# Designing a minibinder for a phage protein

Target, a phage protein: MASDISICSNALLMLGAHPINSFNENTDHARMCSNIWPSVRDDLLRNHPWNCAVSRVSLAPSTTPPAFGYANQFPIPSDCLRILSVGAEGYEIHYQVEGKYILANTNVVALRYIKRIDEGSWDAALIHVAEMTMAAKLAYGVTASASLSAGKADEAVYALRQAKATDGQEEPPEELGGYPTFESRF

Starting binder: SDDDFDDFFRAYVRLKRFFQQQNLSDRELDRLIDRLKRRFGVDYDDDELYLGFLFDDEEIRNYFRYKRNQ

The two are predicted to dock like this:
């Protein structure tokens, strides 16, 4: 069962370093992981619409309208990493994002977005990308070796490519159709 | 040359920031990546360029220099 600690510990083990049991333990490795992991988690989820993280929600307007320009503003969910589409009842709308609000003239917003999900809900391929990415980012600080860091980054690229290919095979066809290349099957 | 790499890298960082600020589709991002590669004559793999969005600018600068020199 994947967790932030297991991902970080597996990354450390790939580097020949001691694993951690907690972000709160008094070790350099735990401090590095606690400083690095939240941004890696969010950036990895944000950079691709992973099937496990894509969510839909219907938003109601705030009771406070914007000062001008649009009729309504809609609070963006606090766990939203990236907006994928903004519509109303099956069609796209004119909107603008300002601060933590979507501004629009409709009375409802149909939001599709990348949601920050718990690591226990991640697909295994995505967990592996996270482990490899953490290993790449930790390598320089743990080993002081730019060569090892670059080698781990190469491995992370391969893992990312494989995870995107697997995720694309599970995605429903778009209106224009098409599936990923042959490499995406594995 | 080092000047050619610096020009490429500045453009790459602009693309990275643009992607982080915009809701680009994978197709639109692929198109911009291809344009970047053609303009600067680089042959980095697309997933190497995508991985750079997960790293800070100095980390990925070092990685791209390493890959260039292989």

Every structure here, and every gain, loss or tie, is a computed estimate rather than a measurement.

## 1. R27L+D45M

Binder R27 grazes target L176, and binder D45 forms a salt bridge with target R161. What happens if both become hydrophobic?

Result: The modelled interface deteriorates, so the starting design remains the current lead. The mutant has no reliable pose, leaving the cause unclear.

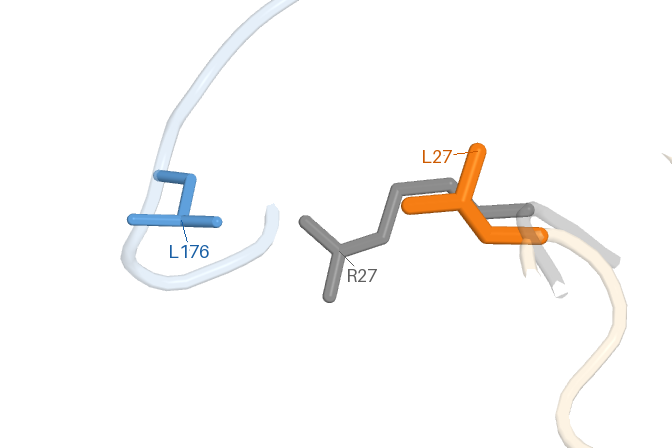
R27L near target L176, with the mutant overlaid on the earlier pose (old side chain gray, new orange, target residues blue). Dashes in these pictures mark polar contacts in a single prediction; only those that persist from model to model count as bonds in the text.

## 2. F19M+E59M

F19, in the binder's first helix, rests against target N47, while E59, in its fourth, pairs with target K137. How does methionine fare at both?

Result: The modelled interface is about unchanged, and neither substitution is kept. M19 hardly reaches N47, but M59 lies against target A136 and K137, perhaps offsetting the lost salt bridge.

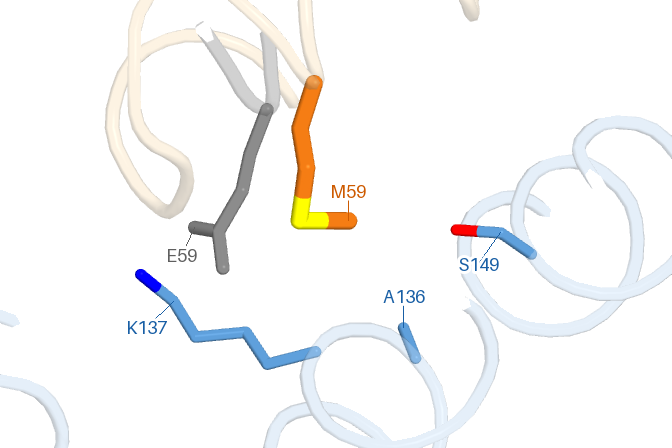
E59M beside target A136, K137 and S149.

## 3. D45E+F55Y

In the binder's loops, D45 pairs with target R161 and F55 packs against target A136 and K137. What do a longer acid and an added hydroxyl do?

Result: The modelled interface deteriorates, and no pose is trustworthy. The hydroxyl may suit this snug, largely nonpolar contact poorly, though either substitution could be responsible.

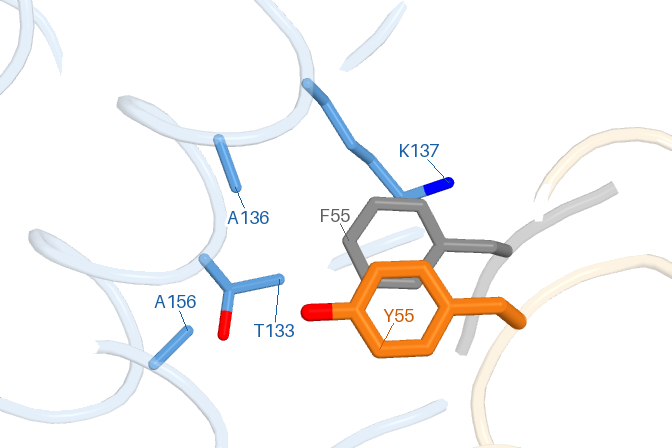
F55Y among target T133, A136, K137 and A156.

## 4. D45E+L54Y

L54, in the binder's third helix, sits against target D43 and L44. How does tyrosine fare there, with D45 again lengthened opposite target R161?

Result: This mutant's modelled interface deteriorates, with no dependable pose. Tyrosine may be too bulky, but its effect is entangled with that of D45E.

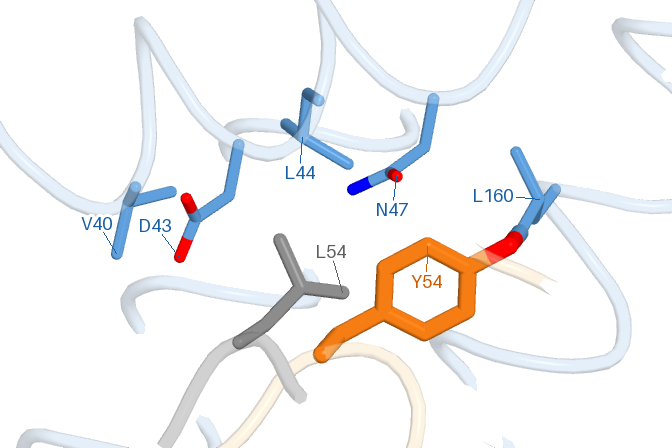
L54Y among target V40, D43, L44, N47 and L160.

## 5. D26E+G52L

Binder D26 brushes target H48 and P49, and binder G52 makes no lasting contact. What follows from enlarging both?

Result: The modelled interface improves greatly, and this mutant becomes the current lead. E26 also brushes target R82, while L52 makes no lasting contact. Binder L51 trades target A153 for L160, and binder Y66 gains target G151. These small changes hardly explain the gain; replacing flexible glycine may steady the third helix.

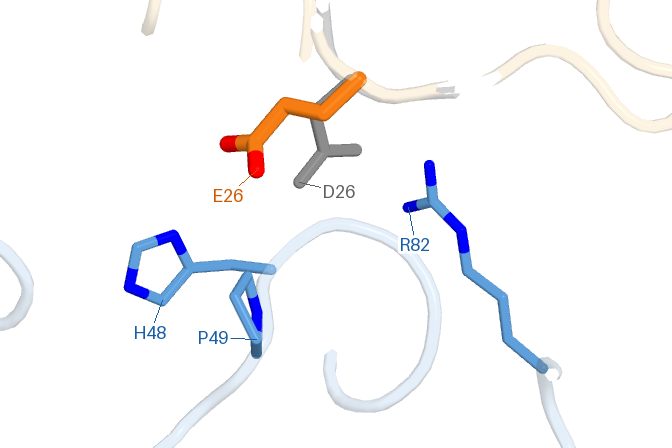
D26E near target H48, P49 and R82, with the old binder overlaid on the new pose.

## 6. L54Q+F55W

Binder L54 touches target D43 and L44, and its backbone hydrogen-bonds to target K137. Neighboring F55 meets target A136 and K137. What about a polar residue beside a larger ring?

Result: A large deterioration follows in the modelled interface. Q54 retains only D43, while W55 adds target A153. Losing leucine's hydrophobic contact and the backbone bond probably hurts, and tryptophan may contribute.

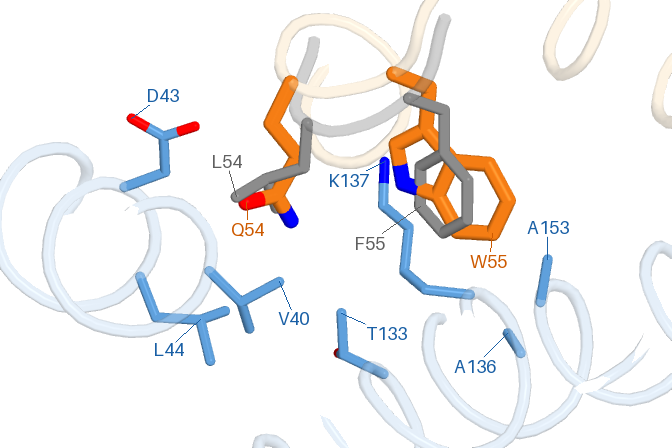
L54Q and F55W among target V40, D43, L44, T133, A136, K137 and A153.

## 7. F55W+Y66W

Binder F55 contacts target A136 and K137; Y66, in the fourth helix, covers target A150 and G151. How do two tryptophans compare?

Result: The modelled interface deteriorates. W55 keeps the same partners and W66 adds target S147 and D154, so the contacts do not explain the decline. Touching more residues need not mean fitting better.

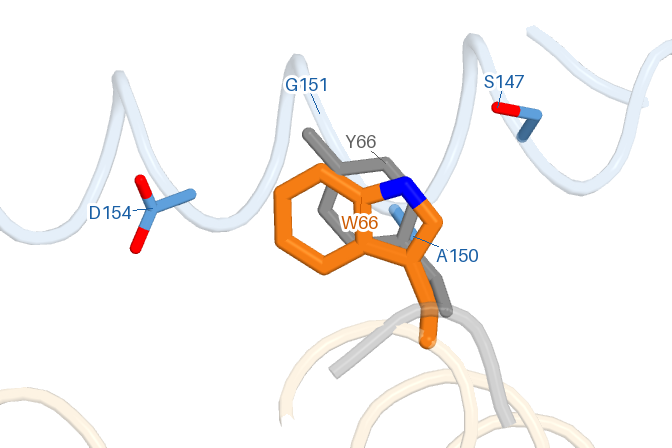
Y66W beside target S147, A150, G151 and D154.

## 8. Y50G+F55I

Binder Y50 lightly touches target N47 and K164, and F55 leans on target A136 and K137. What if both rings go?

Result: The modelled interface deteriorates sharply, leaving no credible pose. Glycine may loosen the third helix, and branched isoleucine may fit worse than a flat ring.

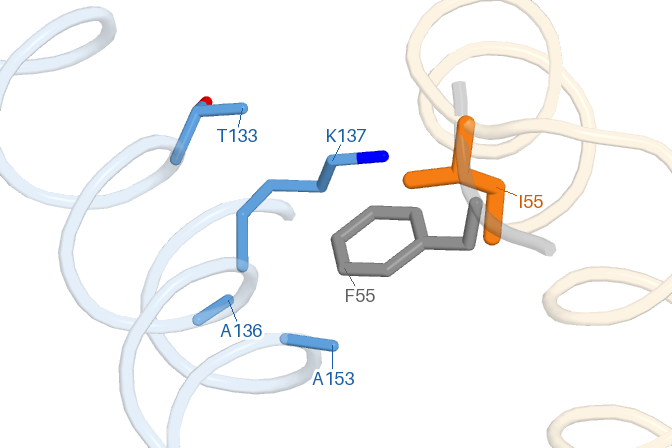
F55I among target T133, A136, K137 and A153.

## 9. L51Y+F55D

Binder L51 occupies a hydrophobic patch of target A156, V157 and L160, near where F55 meets target A136 and K137. How do polar groups fare here?

Result: The deterioration of the modelled interface is severe, and the pose is uncertain. Tyrosine may crowd the patch, while aspartate probably cannot replace the ring's packing, even near a lysine.

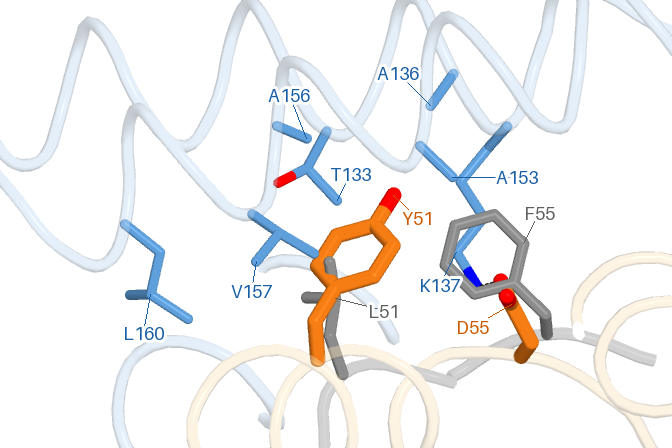
L51Y and F55D among target T133, A136, K137, A153, A156, V157 and L160.

## 10. D47S+Y66H

Binder D47 lies against target R161 and forms a salt bridge with target K164; Y66 covers target A150 and G151. What do smaller side chains do?

Result: The modelled interface deteriorates greatly. S47 touches target L160 and hydrogen-bonds to K164, while H66 keeps only A150. Lost charge pairing and reduced ring coverage could both matter.

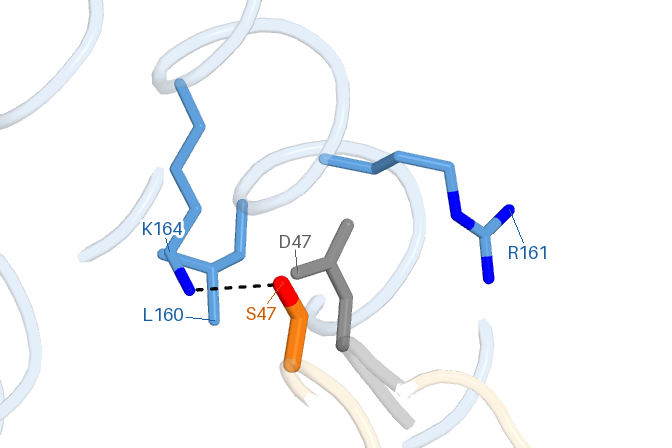
D47S beside target L160, R161 and K164.

## 11. L51Y+D56E

Binder L51 packs against target A156, V157 and L160, and loop residue D56 skims target K137. What happens when both grow?

Result: The modelled interface deteriorates markedly, with no reliable pose. Both mutants carrying L51Y fare badly, suggesting that the patch favors leucine, although neither isolates the substitution.

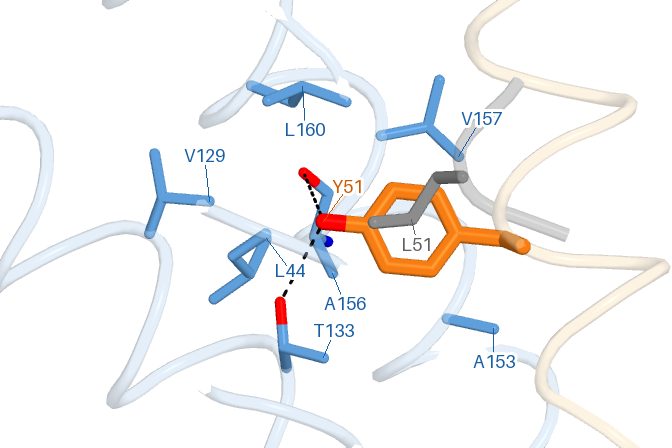
L51Y among target L44, V129, T133, A153, A156, V157 and L160.

## 12. L24H+E26H

The backbone of binder loop residue L24 hydrogen-bonds to target R82. E26, in the second helix, just reaches target H48, P49 and R82. How do two histidines perform?

Result: The modelled interface improves greatly, making this the current lead. H24 keeps the backbone bond and adds target Y179. H26 nestles against target N47, H48, P49 and R82, hydrogen-bonding to R82 and the backbone of target R46, N47 and H48. Binder F19 gains target D43, R46 and a backbone bond to R82. Histidine's ability to both pack and hydrogen-bond probably suits this site, though the credit cannot be divided.

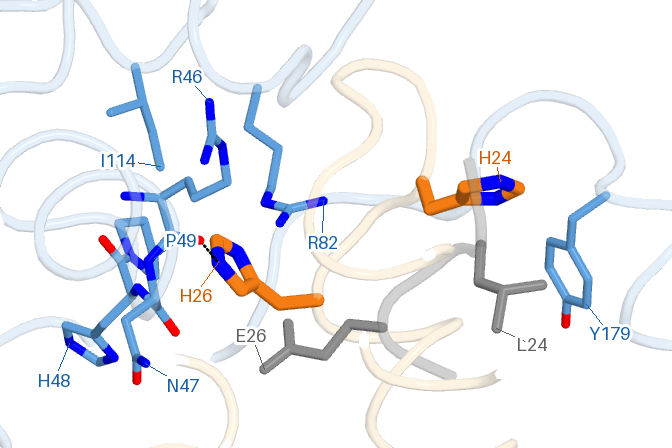
E26H and L24H among target R46, N47, H48, P49, R82, I114 and Y179.

## 13. S25I+D47W

Binder S25 grazes target E175, while D47 forms salt bridges with target R161 and K164. What do large hydrophobic replacements bring?

Result: A steep deterioration of the modelled interface leaves no dependable pose. Together with D47S, this suggests that the basic pair favors an acid, though S25I may contribute.

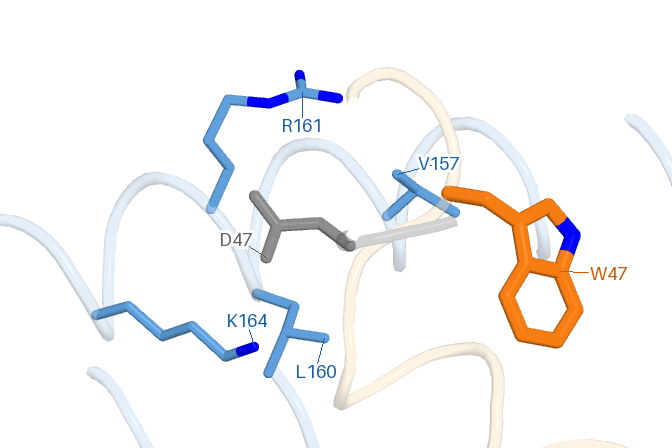
D47W near target V157, L160, R161 and K164, with the mutant overlaid on the earlier pose.

## 14. D45E+K67L

Binder D45 and K67 form salt bridges with target R161 and D154, respectively. How much changes when both are replaced?

Result: The modelled interface holds roughly steady, and the current lead stays. E45 scarcely reaches R161, L67 has no lasting contact, and binder L51 regains target A153. Both bridges seem dispensable here, hinting that F55Y and L54Y drove the declines in mutants 3 and 4, albeit in an earlier design.

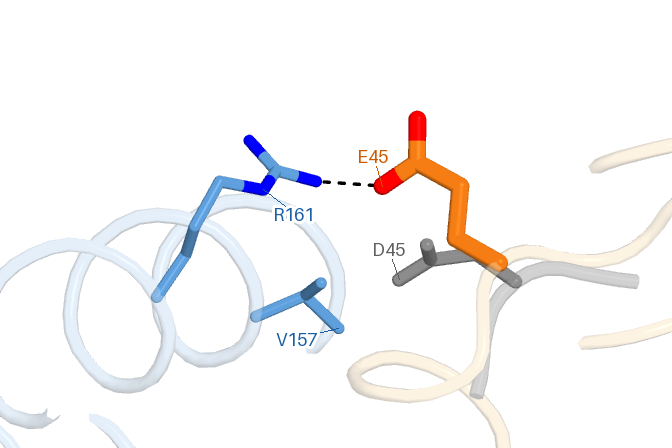
D45E beside target V157 and R161.

## 15. F19Y+H26D

Binder F19 packs against target D43, R46 and N47, with a backbone bond to target R82. H26 engages target R46 through P49, plus R82. What do a hydroxyl and an acid change?

Result: The modelled interface deteriorates and the binder shifts. Y19 hydrogen-bonds to D43 and N47, while D26 only pairs with R82. Binder D47 and Y66 gain contacts, but binder F18, Q21 and Q22 lose theirs with target F182, R82 and I76, respectively. The new bonds probably cannot replace the lost ring packing and histidine's network.

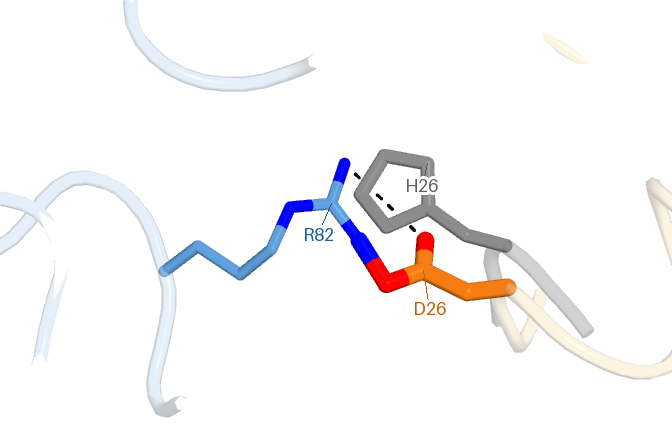
H26D beside target R82, with the old binder overlaid on the new pose.

## What the predictions favor

Mutant 12 is the best overall, with a confidently predicted interface far better than the starting one. It carries L24H, D26H (by way of E26) and G52L.

Final binder: SDDDFDDFFRAYVRLKRFFQQQNHSHRELDRLIDRLKRRFGVDYDDDELYLLFLFDDEEIRNYFRYKRNQ

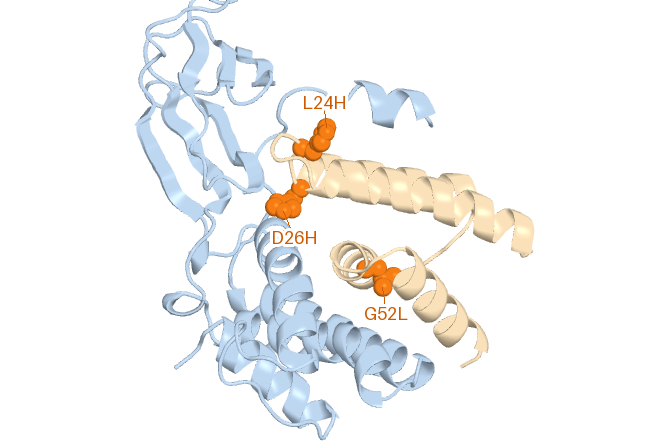
The final complex, with the target pale blue, the binder pale orange and side chains that differ from the start as orange spheres.

The predictions favor histidines at binder positions 24 and 26, facing target Y179, R82 and the R46–P49 stretch, with F19 packing nearby. Along the target's helices, they favor leucine at binder 51 for A156, V157 and L160, leucine at 54 for L44, phenylalanine at 55 for A136 and K137, and tyrosine at 66 for A150 and G151. Leucine at 52 may support this face indirectly. Binder 47 appears to need an acid opposite target R161 and K164, whereas the salt bridges from binder 45, 59 and 67 look less important.

Since all substitutions come in pairs, these preferences are inferences. They argue against bulkier or more polar residues at binder 51, 54 and 55, glycine in the third helix, and removing the charge at 47.